Designing a minibinder against NADH-quinone oxidoreductase subunit C

An exposed β-sheet poses a mixed chemical problem: a binder has to cover nonpolar side chains while compensating the polar groups that it cuts off from water. The site on bacterial NADH-quinone oxidoreductase subunit C was of this kind, with methionine, histidine, serine and aromatic residues on strands bordered by loops and helices. Nothing was tested at the bench, and all structures and effects on binding were computed.

Target sequence: MTDPVEAQAIFDTLKGKFGDAVVELQSEGFSPAFIVVAPAAVNGIARFLKDDPALSFDSLMSLSGVDYKDRLAVAYHLHSMKLRHAIGMKAFLPSEAPSLPTVDDVWPAANFQEREAYDLFGIGFEGSKDLRRILLPEDWEGHPLRKDYKYPDFYHGIKV

Starting binder, 63 residues: MSEAEIYLEQFKQLSKEDKKYYYEVLKNIRKYFEKESEKGKISESKLFLERFKLIEKQYKKEN

Co-folded model of the target and the binder:
Amino acid sequence: MTDPVEAQAIFDTLKGKFGDAVVELQSEGFSPAFIVVAPAAVNGIARFLKDDPALSFDSLMSLSGVDYKDRLAVAYHLHSMKLRHAIGMKAFLPSEAPSLPTVDDVWPAANFQEREAYDLFGIGFEGSKDLRRILLPEDWEGHPLRKDYKYPDFYHGIKV
Amino acid sequence: MSEAEIYLEQFKQLSKEDKKYYYEVLKNIRKYFEKESEKGKISESKLFLERFKLIEKQYKKEN
């Protein structure tokens, strides 16, 4: 979709504006490439990616939790329907108490996808007004897509 | 309405040209999940697969 030259240009632009909060470009074997950013900067970088006329990332196509065993991440697949280009954004999080700012004020579609990541991975999204479970019952213990998750023996008296 | 069905209804409102591009984007995202799943880095998302299957079925029906 987006060629390596365009991904590098996007990375360079972000690096110039946000400095050390823009950590690295991961292009090996990925389409699109992923720009790794510091978790605390996610909302500001997201806002810039959406609002800058040369970038115009108007669509959040996917927001997913990722479990790398030693740490978690949130992977964002961003797209401009207007300019027909794409980029990945990724933020690494610790396995304990993982959280980062919401982007649901940047892309409303983030609300459902952030709730999915919370439900399945336990990743918190700071500033989200209604971060509650969407897939599992409200009283379900734990987050089943974590690699360290243990299913409960029973749910409402029924062996699971 | 399921999350996947919400995305399907939004997809149906797109222009023909935007539907084609949207579908190509989803195929690329699916390839990402397949690659990462093979490495054991990400559990396969059933919600994304459900969304993809509904949109793929709709797109192929229209084309």

In the starting model, the binder's second helix lay across the sheet, reaching from target M81 and R84, past M61 and H77, to F30 and F34. The following loop met target V66 and D67, and the third helix touched target E116 and M61. Each round applied one or more swaps to the running best. Swapped positions always belong to the binder, and their partners are marked as the target's.

1. The first round changed I to T at position 29, K to R at position 41 and K to R at position 46. I29 had touched target M61, S62 and H77, K41 had paired its backbone with that of target D67, and K46 had lacked a steady partner. The predicted effect was positive, and all three swaps were carried forward. T29 still met target M61 and H77. R41 kept the backbone pairing, lay against target L145 and K147, and hydrogen-bonded to the backbone of target R146, while R46 reached target E116 and L135. The arginines' longer reach may have helped, although no swap was tested alone.

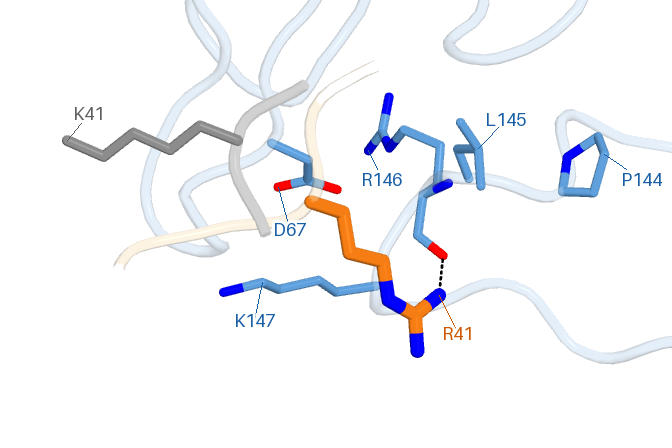
K to R at position 41, with the old side chain gray, the new one orange, and target D67, P144, L145, R146 and K147 blue. Here and below, any dashes link polar atoms that lie close in one sampled model; a bond that most other predictions lack is treated as absent in the text.

2. Four swaps came together: L to P at position 14, E to R at position 17, D to E at position 18 and K to Y at position 39. L14 and D18 had rested on target M81, D18 had formed a salt bridge with target R84, and E17 had grazed that arginine. K39 had paired with target E28 and touched target Y68. The variant came out far behind in the prediction and could not be placed reliably. Proline may have distorted the loop, or R17 may have repelled target R84.

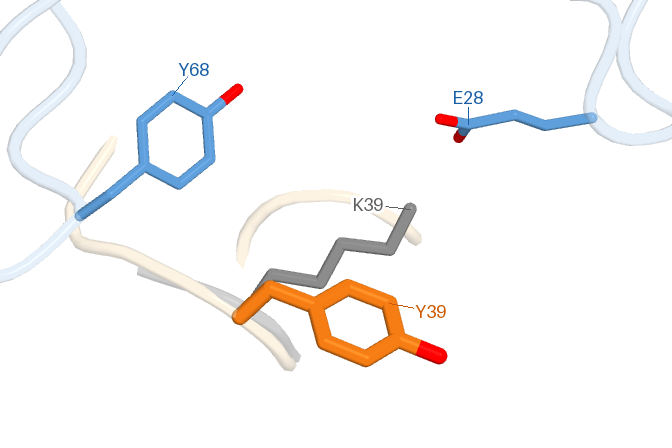
K to Y at position 39, beside target E28 and Y68.

3. This round combined L to Y at position 14, E to Y at position 17 and K to R at position 39. L14 had touched target M81, E17 had brushed target R84, and K39 had engaged target E28 and Y68. The set was predicted to be strongly deleterious. Y14 reached target D58, S59 and M81, and Y17 met target K82, but R39 had no stable partner and binder Y21 lost its hydrogen bonds to the target backbone. The bulky rings possibly displaced this end of the helix.

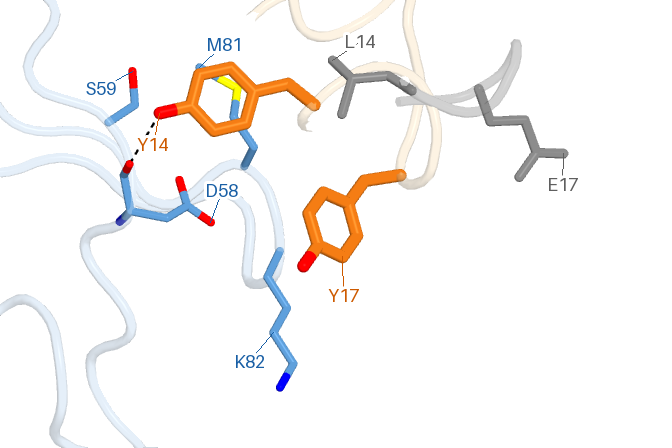
L to Y at position 14 and E to Y at position 17, with target D58, S59, M81 and K82.

4. The swaps were E to Y at position 17, D to N at position 18, L to N at position 47 and R to E at position 51. E17 and D18 had faced target R84, L47 had touched target F112, and R51 had hydrogen-bonded to the backbone of target M61. The predicted effect was strongly negative, with no dependable arrangement of the complex. Asparagine cannot form a salt bridge and glutamate cannot replace arginine as a hydrogen-bond donor, so several losses may have added up.

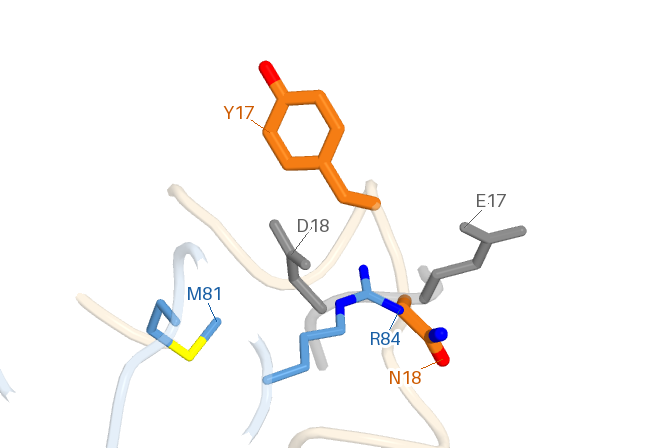
D to N at position 18 and E to Y at position 17, near target M81 and R84.

5. A single swap, Y to T at position 32, replaced a ring that had lain against target F34, A75 and H77 and hydrogen-bonded to target K90. It was expected to hurt. T32 touched target F30, F34 and H77 but reached neither A75 nor K90, suggesting that it was too small to cover this patch.

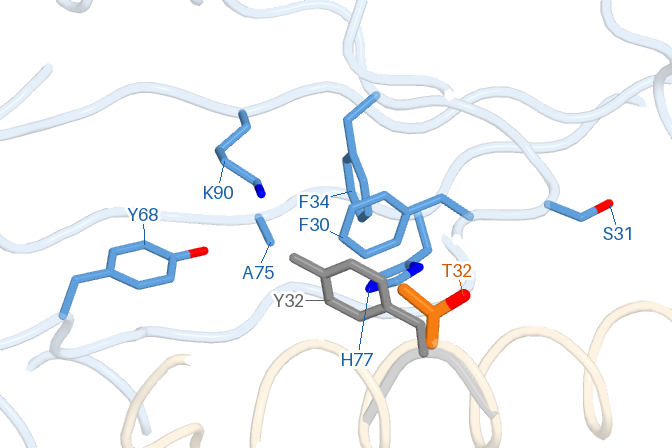
Y to T at position 32, among target F30, F34, A75, H77 and K90.

6. Next came L to I at position 14, D to Q at position 18 and K to R at position 39. L14 and D18 had shared target M81, while D18 and K39 had formed salt bridges with target R84 and E28, respectively. The prediction put the variant far behind and left its placement uncertain. Loss of the charge at position 18 was a plausible cause, though inseparable from the other swaps.

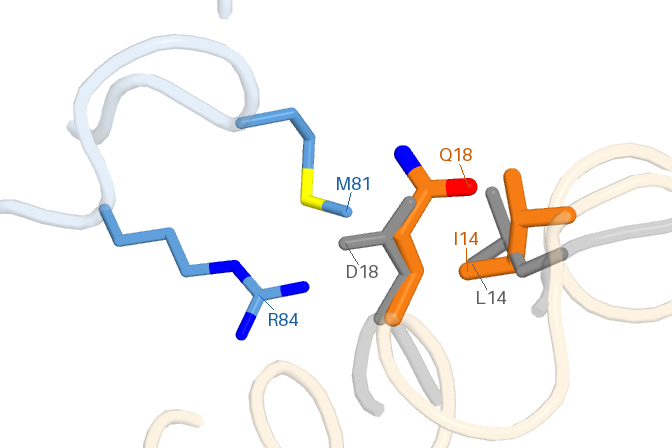
D to Q at position 18 and L to I at position 14, with target M81 and R84.

7. Changing K to I at position 39 replaced the lysine that had paired with target E28 and leaned on target Y68. This was predicted to be neutral, and the running best stood. I39 still touched target Y68, and its backbone hydrogen-bonded to target K147. The salt bridge thus appeared dispensable, as ion pairs open to water often are.

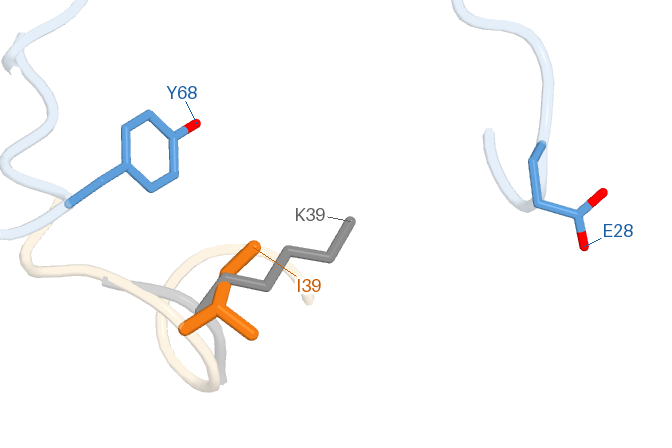
K to I at position 39, beside target E28 and Y68.

8. The swap S to R at position 45 altered a loop residue that had touched target Q113 and hydrogen-bonded to target E116. The variant came out about level in the prediction and was not kept. R45 found no steady partner, while binder E3 and Y7 picked up target F112 and Q113, perhaps offsetting the loss.

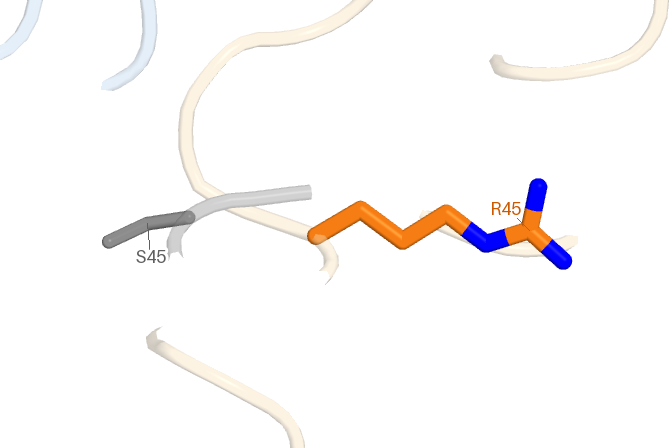
S to R at position 45, with no target residue near enough to be drawn.

9. This round changed L to R at position 14, Y to D at position 21, E to R at position 24 and R to Y at position 51. Y21 had lain against target M81 and R84 and hydrogen-bonded to the backbone of target S80 and H85. L14, E24 and R51 had touched target M81, M1 and M61, respectively. The combination was expected to hurt badly, and no credible complex emerged. Replacing an interfacial ring with a small charged group probably contributed.

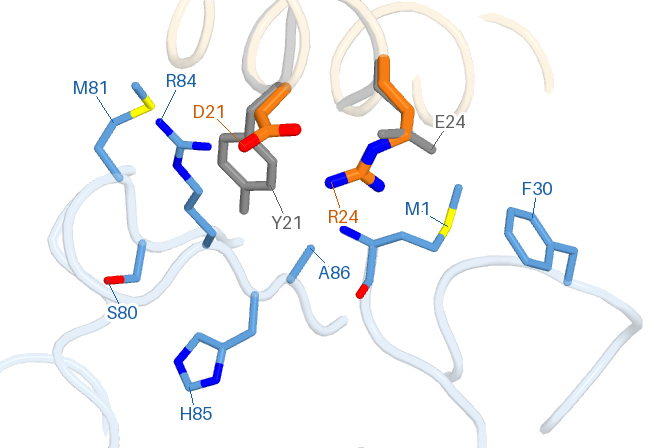
Y to D at position 21 and E to R at position 24, with target M1, S80, M81, R84 and H85.

10. The swap T to L at position 29 enlarged a residue seated on target M61 and H77. Its predicted effect was negative. L29 also reached target S62, as the original isoleucine had, but binder L14 left target M81 and binder Y21 exchanged its bonds to the target backbone for one to target H79. Extra bulk here may have shifted the seating of the helix.

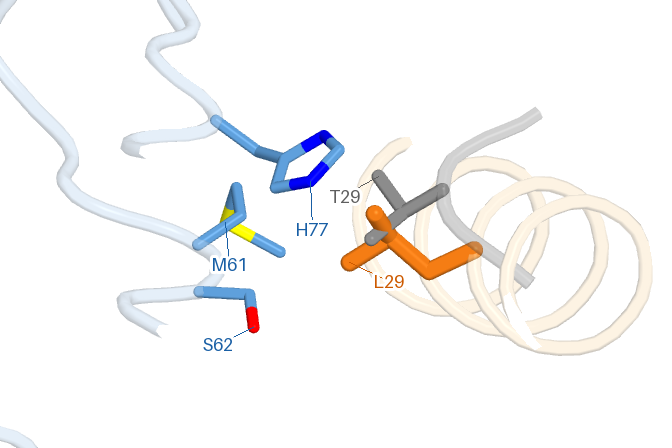
T to L at position 29, against target M61, S62 and H77.

11. Three swaps were made: L to I at position 14, Y to Q at position 32 and S to A at position 43. L14 had touched target M81, and Y32 had covered target F34, A75 and H77. S43 had hydrogen-bonded with target S64 and G65 and touched target F121. The variant was predicted to be highly deleterious. Q32 kept target H77 but turned to the backbone of target S31 and P32, while I14 and A43 made only glancing contact. Loss of both the ring and the loop's hydrogen bonds was a likely explanation.

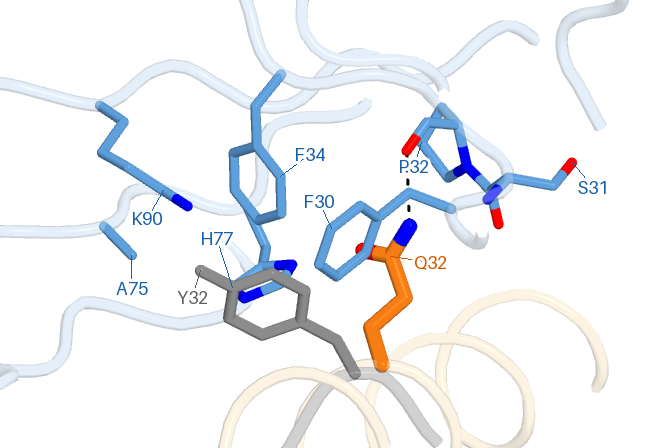
Y to Q at position 32, with target S31, P32, F34, A75 and H77.

12. Here E to D at position 17 accompanied Y to N at position 21 and L to N at position 26. E17 had skimmed target R84, Y21 had rested on target M81 and R84, and L26 had covered target M61. The predicted effect was severely negative, and the binder had no trustworthy placement. Small polar amides presumably could not replace the lost nonpolar surface, and asparagine and aspartate also tend to weaken helices.

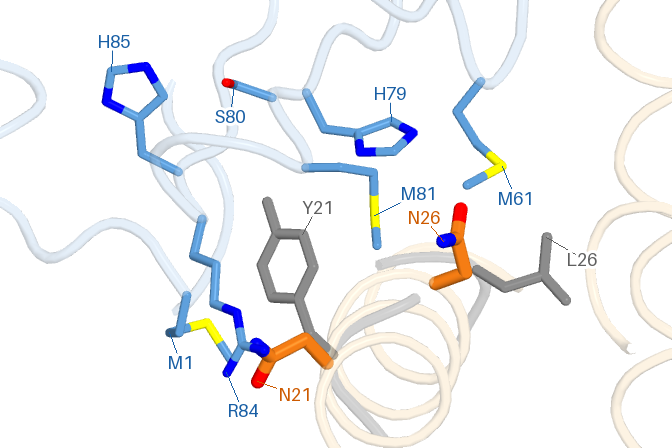
Y to N at position 21 and L to N at position 26, with target M61, H79, M81, R84 and H85.

13. Changing Y to F at position 21 removed only the hydroxyl from a residue that had bonded to the backbone of target S80 and H85 and touched target M81 and R84. The variant came out ahead in the prediction and became the running best. F21 settled among target M1, H79, R84 and H85. The hydroxyl's bonds may not have repaid the cost of taking it out of water.

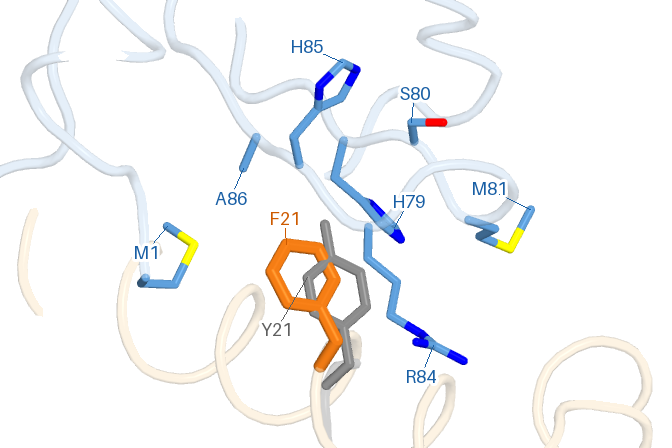
Y to F at position 21, among target M1, H79, S80, M81, R84 and H85.

14. The swap N to D at position 28 put a charge on a residue that had only grazed target M1 and P32. It was expected to make little difference and was not retained. D28 lightly brushed target M1 and S31, consistent with a position on the rim of the interface.

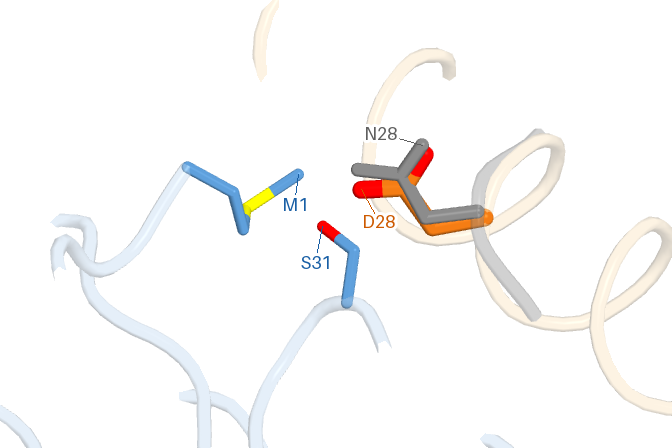
N to D at position 28, near target M1 and S31.

15. This round combined E to A at position 17, F to Y at position 21, F to L at position 33 and R to K at position 51. In the running best, E17 had formed a salt bridge with target R84, and F21 had sat among target M1, H79, R84 and H85. F33 had skimmed target S62, S64 and H77, and R51 had bonded to the backbone of target M61. The predicted effect was neutral, so nothing was carried forward. A17 lost the salt bridge, Y21 bonded to the backbone of target H85, L33 stayed loose, and K51 preserved the bond to target M61. The contacts did not explain why restoring tyrosine carried no net cost here.

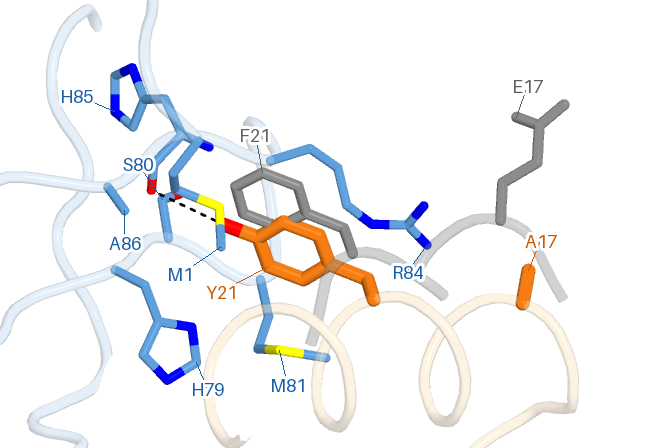
F to Y at position 21 and E to A at position 17, with target M1, M81, R84 and H85.

16. With F to Q at position 21, a flexible amide replaced the ring lying among target M1, H79, R84 and H85. This was predicted to be strongly deleterious, and the complex could not be modelled with confidence. Because the swap stood alone, it gave the clearest indication that this position needed a broad, probably aromatic, surface.

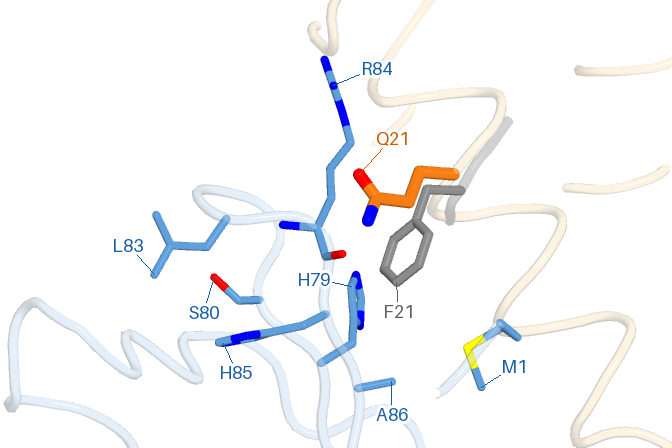
F to Q at position 21, with target M1, H79, R84 and H85.

17. The swap G to A at position 40 added a methyl group to a loop residue that had scarcely reached target D67 and K147. It was expected to help and joined the running best. A40 rested on target Y68, the backbone of binder K39 bonded to target K147, and binder R41 gained contact with target L145. Alanine probably filled a small gap and may also have stiffened the loop.

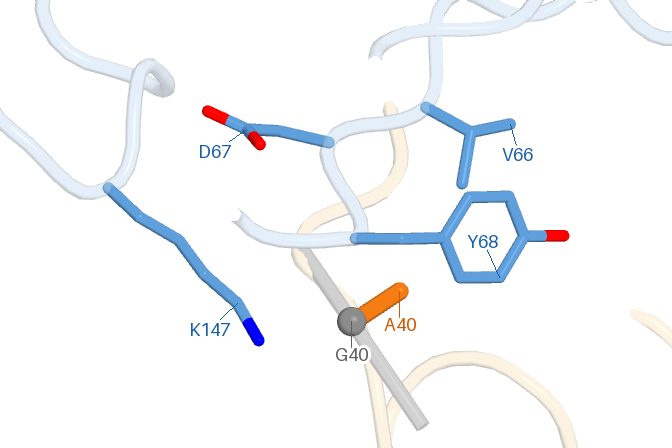
G to A at position 40, beside target V66, D67, Y68 and K147.

18. On this new background, N to D at position 28 replaced an asparagine that had come to touch target S31. The prediction was essentially unchanged, and asparagine stayed. D28 leaned on target M1 instead, apparently trading one peripheral contact for another.

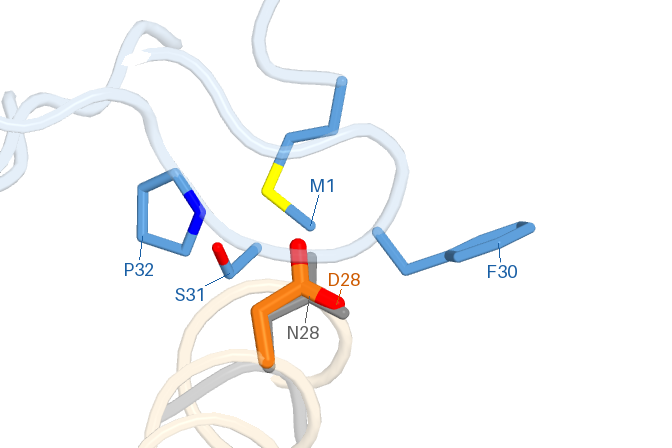
N to D at position 28, with target M1, F30, S31 and P32.

19. The swaps were Y to F at position 32, F to Y at position 33, S to P at position 45 and F to Y at position 48. Y32 had covered target F30, F34, A75 and H77 and bonded to target K90, whereas F33 had only brushed target S62, S64 and H77. S45 had met target Q113 and E116, and F48 had lain on target M61 and S62. The set was predicted to be beneficial and was adopted. F32 kept the ring contacts without the hydrogen bond, Y33 hydrogen-bonded to target S62 and S64, P45 touched target S64 and Q113, and Y48 kept the same partners. Matching a hydroxyl to the target's serines was a plausible source of the gain, but no swap could be credited alone.

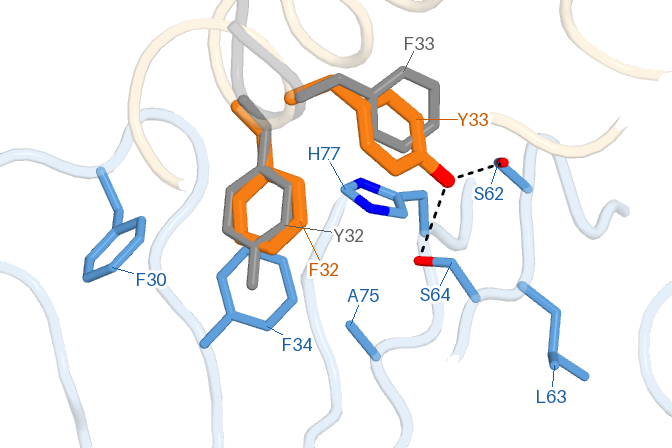
Y to F at position 32 and F to Y at position 33, with target F30, F34, S62, S64, A75 and H77.

The design from round 19 was the best overall. It came out far ahead of the start in the prediction, and its interface was modelled with confidence. It differed from the starting binder by T29, R41 and R46 from round 1, F21 from round 13, A40 from round 17, and F32, Y33, P45 and Y48 from round 19.

Final binder: MSEAEIYLEQFKQLSKEDKKFYYEVLKNTRKFYEKESEKARISEPRLYLERFKLIEKQYKKEN

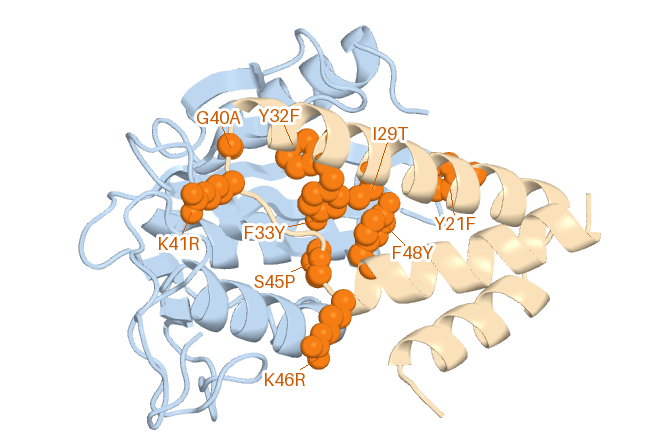
The whole final complex, with the target pale blue, the binder pale orange, and side chains that differ from the start as orange spheres.

Against this target, the predictions favored a helix with an aromatic anchor toward each end. Position 21 did best with phenylalanine against target H79, M81, R84 and H85, and position 32 with phenylalanine or tyrosine over target F30, F34, A75 and H77. Between them, binder Y22, V25, L26 and a compact T29 surrounded target M61, joined by binder Y48 and by a basic residue at position 51 that bonded to the target backbone. The preferred design also paired binder D18 with target R84 and offered binder Y33 to target S62 and S64. In and just beyond the loop, it placed alanine at position 40 against target Y68, proline at position 45, and arginines at positions 41 and 46, although only the alanine was tested alone.

The predictions disfavored nonaromatic polar residues at either anchor and leucine at position 29. Every variant that altered binder L14, D18, L26 or S43 also fell far behind, but always with other swaps present, which argued for caution without establishing individual causes. Positions 28, 39 and 45 tolerated the single swaps tried and appeared to offer the most freedom.